The target is the bacterial NADH dehydrogenase (ubiquinone) 24 kDa subunit.

Target sequence: MVLKVCVGSACHIKGSEQVIQILQKCIKESDMEDRITLKASFCLGNCTEAVSVTVDDGEEVFSLSPQNTAEFFKNIMKKVI

Starting antibody Fv, numbered sequentially along each chain: VH: QVQLQESGAELVRPGASVKLSCKASGYTFTDHYMNWVKQRPGQGLEWIGNIDPGNGGTNYNQKFKDKATLTVDKSSNTAYIQLSSPTSEDSAVYYCTRGLKIFEYWGQGTTLTVSA VL: DIQLTQSPALMSASPGEKVTMTCSASSSVSSLYWYQQKPRSSPKPWIYLASILLSGVPARFSGSGSGTSYSLTISSMEAEDAATYYCQQATYYSSTFGGGTKLELK

The predicted pose of the binder on its target:
Amino acid sequence: MVLKVCVGSACHIKGSEQVIQILQKCIKESDMEDRITLKASFCLGNCTEAVSVTVDDGEEVFSLSPQNTAEFFKNIMKKVI
Amino acid sequence: QVQLQESGAELVRPGASVKLSCKASGYTFTDHYMNWVKQRPGQGLEWIGNIDPGNGGTNYNQKFKDKATLTVDKSSNTAYIQLSSPTSEDSAVYYCTRGLKIFEYWGQGTTLTVSA
Amino acid sequence: DIQLTQSPALMSASPGEKVTMTCSASSSVSSLYWYQQKPRSSPKPWIYLASILLSGVPARFSGSGSGTSYSLTISSMEAEDAATYYCQQATYYSSTFGGGTKLELK
Repeated sequence: MVLKVCVGSACHIKGSEQVIQILQKCIKESDMEDRITLKASFCLGNCTEAVSVTVDDGEEVFSLSPQNTAEFFKNIMKKVI
Repeated sequence: QVQLQESGAELVRPGASVKLSCKASGYTFTDHYMNWVKQRPGQGLEWIGNIDPGNGGTNYNQKFKDKATLTVDKSSNTAYIQLSSPTSEDSAVYYCTRGLKIFEYWGQGTTLTVSA
Repeated sequence: DIQLTQSPALMSASPGEKVTMTCSASSSVSSLYWYQQKPRSSPKPWIYLASILLSGVPARFSGSGSGTSYSLTISSMEAEDAATYYCQQATYYSSTFGGGTKLELK
């Protein structure tokens, strides 16, 4: 599974570094380093209200903040199994 | 698509002030910091400074604060660097690059040659 | 001002060899990035926050480190990896590049 996180300067001010740090922690604590890869991108299509994230180049663009990233991770873990 | 188009190569004499340009397209110009980076032939990269096109606010590398002046023209989506009193040490490729912290999009570079 | 020292300044590797280059900071940094630059081209963002690859960067690349010590590794050299690599630290108000490591194909 590949999570692409927008890291352009517009997404940076919305918290992209914090979102990535939380995702890295979640991946490590769930022992998923071999199965989930984080990648950075400067453009994921239309901007969202928060940090734009895609899963496996899917059409859905998720809007992540530092506050909702852990819940997002729980939800995607249900799909990995 | 984001594009940064820099002005053409310049040949100037020592002391003749020079102004290089960077025209932005494919995004909202005032929403992103613009940076300038110097690279002398066969040498590494030096960050010169940045400008917020929304308010004109600037930050400079201390090495360049008496050499470079960064400005923007919001009506033409163009960023500028002016180099005062050029010397042979100012002969380099000058890049404009968009971003805050990581530099995400780069112009093609403008070669400046300062020759007696 | 934070100084970034890259080592070695010049190295070469044969296809298939493991490549490791380093970036040392004069004091601890929180945001470190890597760029690849080929001759007559502008630099390209390559690695975000020490370890996160930009989309399109081959999986043979990796980055690691924290504080004052960082590295870029290529697990198996390819001809297209011949380039100069720069590390960069940045804040909102300033940025510093390392001197670069030129990687040549042997």

All structures and binding changes here are computational predictions, not measurements.

## Design 1

Heavy-chain isoleucine 102 to proline and tyrosine 105 to asparagine replace two neighbors of target Phe42. Light-chain leucine 49 to histidine alters a contact with target Glu17, and light-chain isoleucine 52 to valine shortens a residue lying against target Ile20, Leu38, Lys39 and Ala40.

The combination is predicted to be very harmful. No reliable bound arrangement emerges, so contacts cannot explain why. The starting antibody remains the working design.

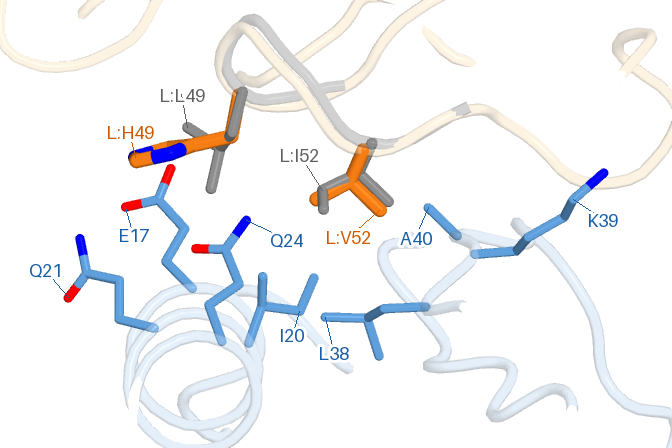
Light-chain isoleucine 52 to valine and leucine 49 to histidine near target Glu17, Ile20 and Leu38, with old side chains gray, new ones orange and target residues blue. Here and below, any dashes link polar atoms that lie close in one sampled model; some don't hold up in repeat predictions, and the text doesn't count them.

## Design 2

The heavy-chain swaps are histidine 32 to tyrosine, leucine 100 to threonine and glutamate 104 to serine, joined by light-chain tyrosine 92 to histidine. Heavy-chain His32 and Glu104 hydrogen-bond to target Ser9, while the other two original residues touch target His12.

The calculation strongly disfavors this set and cannot place the antibody with confidence. Disturbing both partners of target Ser9 is one possible cause.

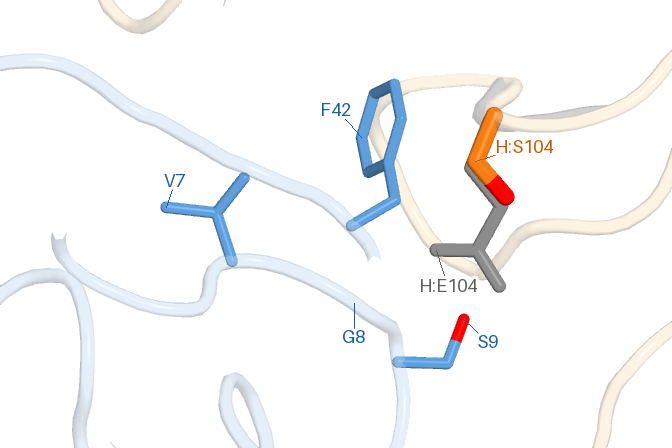
Heavy-chain glutamate 104 to serine beside target Gly8, Ser9 and Phe42.

## Design 3

Heavy-chain tyrosine 33 to proline changes a residue with no stable target contact, and heavy-chain leucine 100 to isoleucine changes one resting on target His12.

Together they are predicted to be helpful, and both enter the working design. Heavy-chain Ile100 touches target Ser9 and Ile13 as well as His12, so branching nearer the backbone may fit this surface better. Heavy-chain Pro33 makes no lasting contact, but could contribute by shaping its loop.

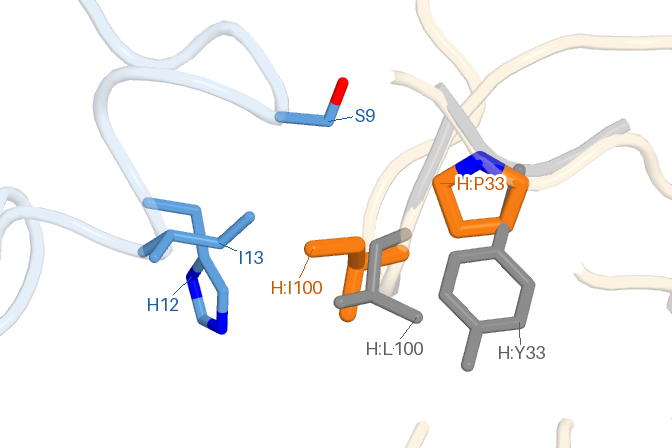
Heavy-chain leucine 100 to isoleucine and tyrosine 33 to proline, with target Ser9, His12 and Ile13.

## Design 4

Adjacent heavy-chain residues change: lysine 101 to arginine and isoleucine 102 to proline. The lysine touches target His12 and forms a salt bridge with target Glu17, while the isoleucine meets target Phe42.

The pair is predicted to be harmless but no real gain, and is not adopted. Both new residues keep the old contacts. Arginine preserves the positive charge and proline still offers a nonpolar surface, which probably explains the tolerance.

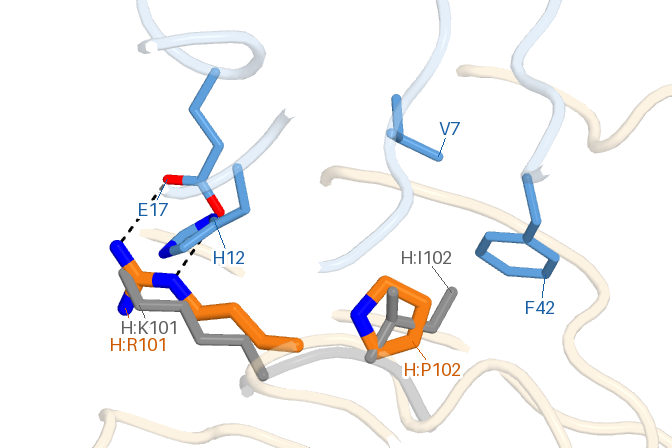
Heavy-chain lysine 101 to arginine and isoleucine 102 to proline, with target His12, Glu17 and Phe42.

## Design 5

Heavy-chain aspartate 52 to tyrosine alters a position without steady contacts, and heavy-chain isoleucine 100 to proline alters one touching target Ser9, His12 and Ile13. The light chain takes isoleucine 52 to valine, beside target Ile20 and residues 38 to 40, and leucine 54 to phenylalanine, beside target Ala40 and Phe42.

These swaps are predicted to destabilize the complex. Light-chain Phe54 additionally reaches target Val7, but heavy-chain Pro100 loses target Ile13, light-chain Val52 loses target Ile20, and heavy-chain Tyr105 leaves target Phe42. The lost nonpolar packing may outweigh the gains.

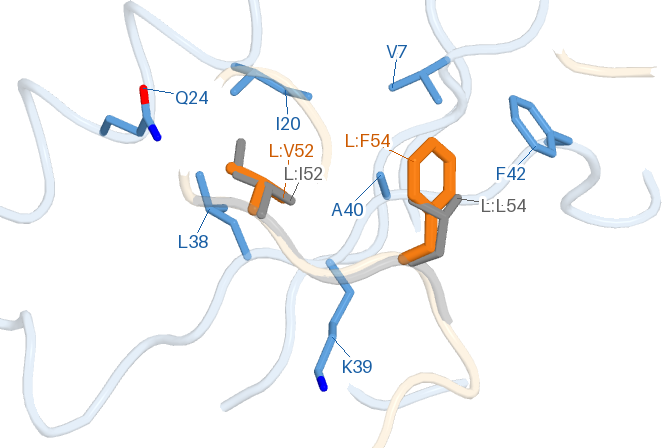
Light-chain isoleucine 52 to valine and leucine 54 to phenylalanine among target Val7, Ile20, Ala40 and Phe42.

## Design 6

Heavy-chain isoleucine 100 to tyrosine enlarges the residue against target Ser9, His12 and Ile13. The light-chain swaps are serine 31 to leucine, at a glancing contact with target Glu17; isoleucine 52 to proline, by target Ile20 and Ala40; and serine 55 to glycine, at a hydrogen bond to target Lys4.

The result is heavily disfavored by the calculation. Heavy-chain Tyr100 keeps its predecessor's partners and light-chain Leu31 settles against target Glu17. However, light-chain Pro52 loses target Ile20 and Ala40, and light-chain Gly55 retains only the backbone bond to target Ala40. A looser grip by this light-chain loop is a plausible cause.

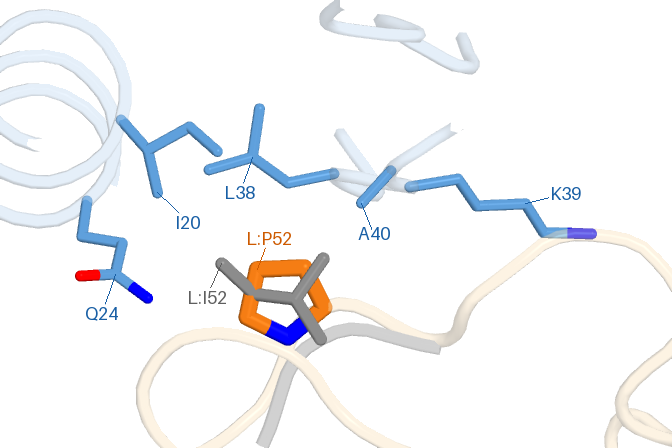
Light-chain isoleucine 52 to proline near target Ile20, Leu38, Lys39 and Ala40.

## Design 7

Heavy-chain lysine 101 to arginine and isoleucine 102 to proline return, at the contacts with target His12, Glu17 and Phe42. With them come light-chain isoleucine 52 to valine, by target Ile20 and residues 38 to 40, and light-chain tyrosine 92 to aspartate. That tyrosine bonds to target His12 in the starting antibody but has no steady contact in the working design.

This set is favored by the calculation, and all four swaps are carried forward. The heavy-chain pair keeps its contacts, light-chain Val52 retains only target Leu38 and Lys39, and light-chain Asp92 hydrogen-bonds to target His12. A carboxylate suits histidine, and the heavy-chain pair alone is neutral in design 4, so the aspartate is a likely contributor, although no design isolates it.

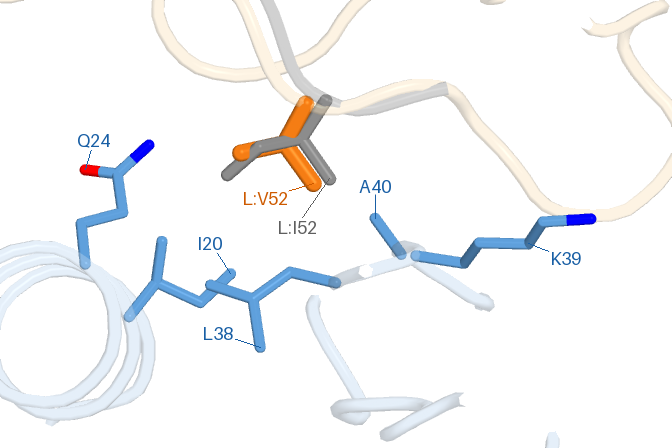
Light-chain isoleucine 52 to valine near target Ile20, Leu38, Lys39 and Ala40.

## Design 8

The heavy chain takes histidine 32 to phenylalanine and glycine 99 to histidine. The original histidine bonds to target Ser9 and touches target Ala10, while the glycine only grazes that serine.

A large destabilization of the complex is predicted. Heavy-chain His99 bonds to the backbone of target Ser9, but heavy-chain Glu104 loses its own bond there, and heavy-chain Phe32 touches the serine without bonding. The added bulk seems to displace existing interactions, so new contacts need not mean a better interface.

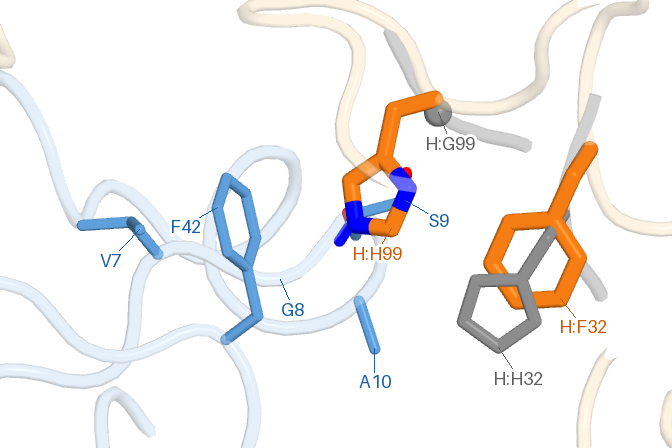
Heavy-chain glycine 99 to histidine and histidine 32 to phenylalanine around target Gly8, Ser9 and Ala10.

## Design 9

Heavy-chain glutamate 104 to isoleucine replaces a residue bonded to both the side chain and backbone of target Ser9. Light-chain tyrosine 33 to arginine replaces a hydrogen-bond partner of target Glu17.

The two are predicted to be very harmful, and the binding geometry becomes uncertain. Isoleucine's side chain cannot form the glutamate's hydrogen bonds, which may matter, but the arginine could also be responsible.

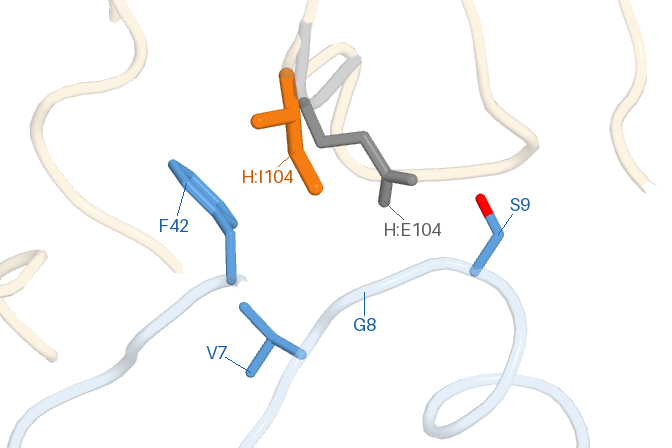
Heavy-chain glutamate 104 to isoleucine beside target Gly8, Ser9 and Phe42.

## Design 10

Heavy-chain glutamate 104 to alanine trims the residue contacting target Gly8, Ser9 and Phe42. Light-chain leucine 54 to phenylalanine enlarges the one against target Ala40 and Phe42.

The calculation disfavors the pair. Heavy-chain Ala104 keeps only target Phe42, and losing both bonds to target Ser9 is probably costly. Light-chain Phe54 may share the blame: as in design 5, it gains target Val7 while heavy-chain Tyr105 loses target Phe42.

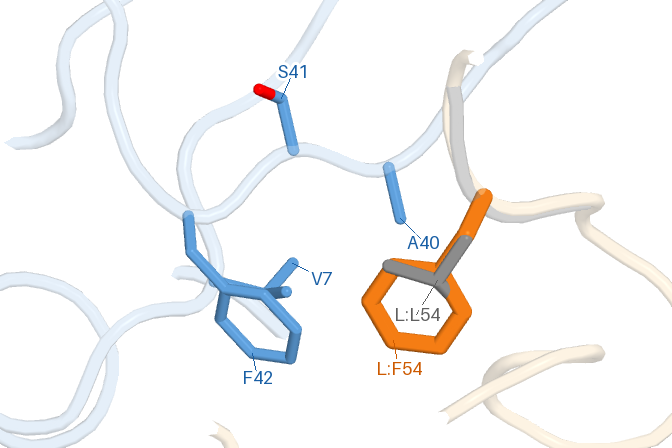
Light-chain leucine 54 to phenylalanine with target Val7, Ala40 and Phe42.

## Design 11

Heavy-chain arginine 101 to histidine and light-chain leucine 49 to tyrosine change two partners of target Glu17. Heavy-chain tyrosine 105 to leucine and light-chain leucine 54 to glutamate change two partners of target Phe42.

The four are predicted to destabilize the complex greatly. Light-chain Tyr49 gains hydrogen bonds to target His12 and Ser16, but heavy-chain His101 lacks the salt bridge, heavy-chain Leu105 has no stable contact, and light-chain Glu54 only skims the target. The new bonds apparently cannot repay the lost charge pairing and packing.

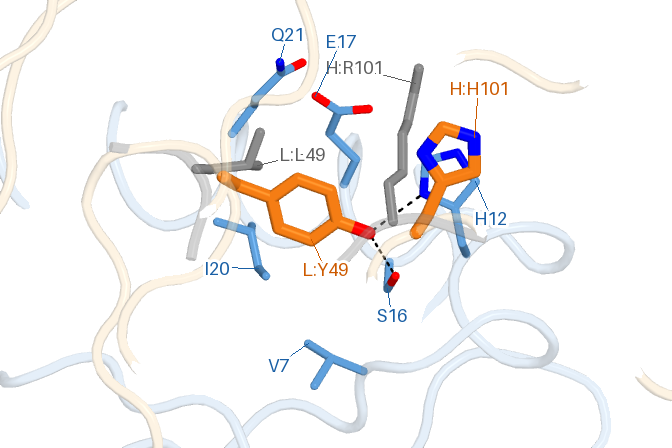
Light-chain leucine 49 to tyrosine and heavy-chain arginine 101 to histidine near target His12, Ser16 and Glu17.

## Design 12

Heavy-chain arginine 101 to lysine restores the original salt-bridge partner of target Glu17. Heavy-chain glutamate 104 to tryptophan puts a large ring system where the carboxylate bonds to target Ser9.

This design is strongly disfavored by the calculation, with no dependable structure of the complex. Because lysine serves in earlier working designs, suspicion falls on the tryptophan, which may be too bulky and cannot accept the same bonds.

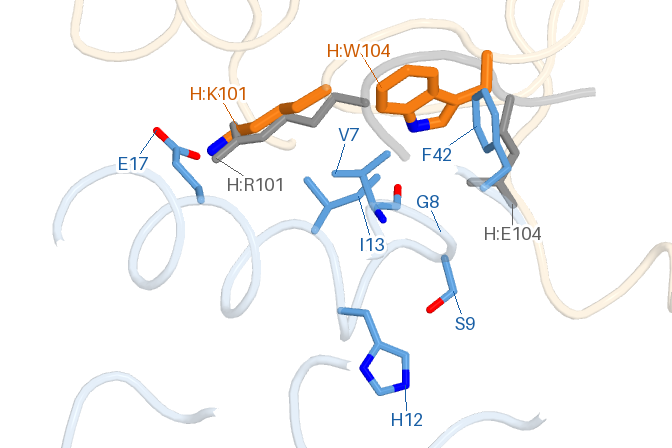
Heavy-chain glutamate 104 to tryptophan and arginine 101 to lysine, with target Ser9, His12, Glu17 and Phe42.

## Design 13

The heavy-chain swaps are glycine 99 to aspartate, at the edge of target Ser9, and proline 102 to tyrosine, against target Phe42.

Their predicted effect is very harmful. The tyrosine keeps the proline's contact and the aspartate bonds to target Ser9, but heavy-chain His32 loses its bond to that serine and heavy-chain Ile100 leaves target His12 and Ile13. As in design 8, a side chain at heavy-chain position 99 may crowd its neighbors.

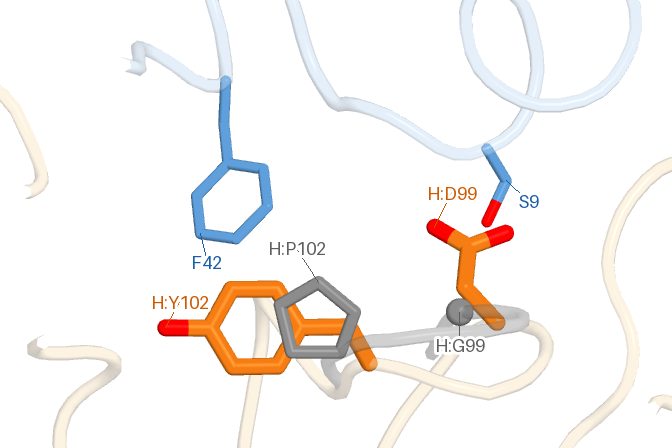
Heavy-chain glycine 99 to aspartate and proline 102 to tyrosine with target Ser9 and Phe42.

## Design 14

The light chain takes tyrosine 33 to phenylalanine, at the hydrogen bond to target Glu17, and leucine 54 to aspartate, against target Ala40 and Phe42.

The calculation disfavors this by a wide margin. Both new residues make only faint contact, heavy-chain Pro102 leaves target Phe42, and light-chain Ser55 loses its bond to target Lys4. Removing a bonding hydroxyl and placing a charge against a nonpolar patch could each be costly.

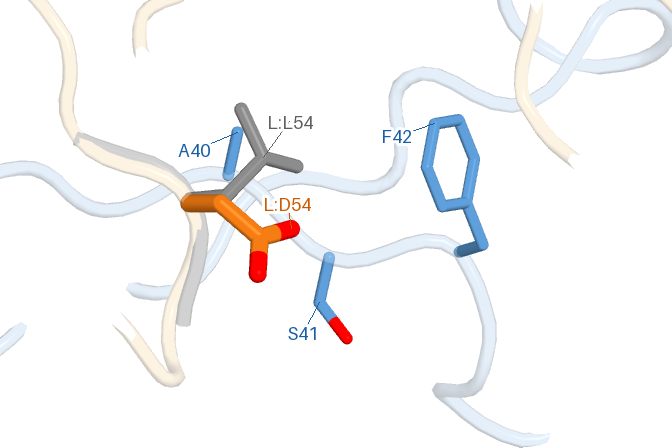
Light-chain leucine 54 to aspartate beside target Ala40, Ser41 and Phe42.

## Design 15

Heavy-chain histidine 32 to tryptophan and tyrosine 105 to glutamate replace partners of target Ser9 and Phe42, respectively. Light-chain serine 31 to glycine alters a marginal contact with target Glu17, and light-chain serine 51 to isoleucine replaces a residue bonded to target Gln24.

The set is predicted to be strongly destabilizing. Heavy-chain Trp32 rests on target Ser9 and Ala10 without a hydrogen bond, light-chain Ile51 merely brushes target Gln24, and the other two make no steady contact. The lost bonds and aromatic packing probably add up.

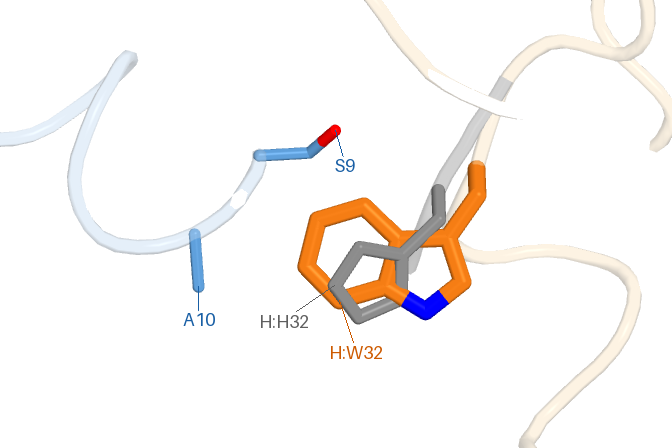
Heavy-chain histidine 32 to tryptophan beside target Ser9 and Ala10.

## The final design

Design 7 is the best overall and is predicted to bind far better than the start. It carries heavy-chain Pro33, Ile100, Arg101 and Pro102, with light-chain Val52 and Asp92.

Final sequence: VH: QVQLQESGAELVRPGASVKLSCKASGYTFTDHPMNWVKQRPGQGLEWIGNIDPGNGGTNYNQKFKDKATLTVDKSSNTAYIQLSSPTSEDSAVYYCTRGIRPFEYWGQGTTLTVSA VL: DIQLTQSPALMSASPGEKVTMTCSASSSVSSLYWYQQKPRSSPKPWIYLASVLLSGVPARFSGSGSGTSYSLTISSMEAEDAATYYCQQATDYSSTFGGGTKLELK

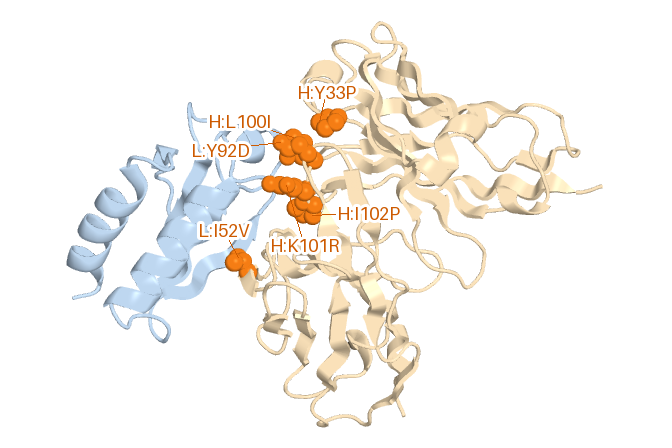
The final complex, with the target pale blue, the antibody pale orange and side chains that differ from the start as orange spheres.

## What this target wants

Every swap is tested alongside others, so single-position preferences are inferences. Around target Ser9, the predictions favor hydrogen bonds from heavy-chain His32 and Glu104, with heavy-chain Gly99 leaving room. Along the target's His12 to Glu17 stretch, they favor a branched nonpolar residue at heavy-chain 100, a positive charge at heavy-chain 101, and hydrogen bonds from light-chain Tyr33 and Asp92.

At target Phe42, they favor nonpolar packing from heavy-chain Tyr105, heavy-chain proline or isoleucine 102, and light-chain Leu54. Nearby, the favored designs keep light-chain Tyr48 against target Val7, Ile20 and Ala40, and backbone bonds from light-chain Leu53 and Ser55 to target Ala40.

The predictions disfavor designs that replace heavy-chain Glu104, enlarge heavy-chain His32 or Gly99, put acidic residues in place of light-chain Leu54 or heavy-chain Tyr105, or gain contacts by breaking the hydrogen bonds around target Ser9.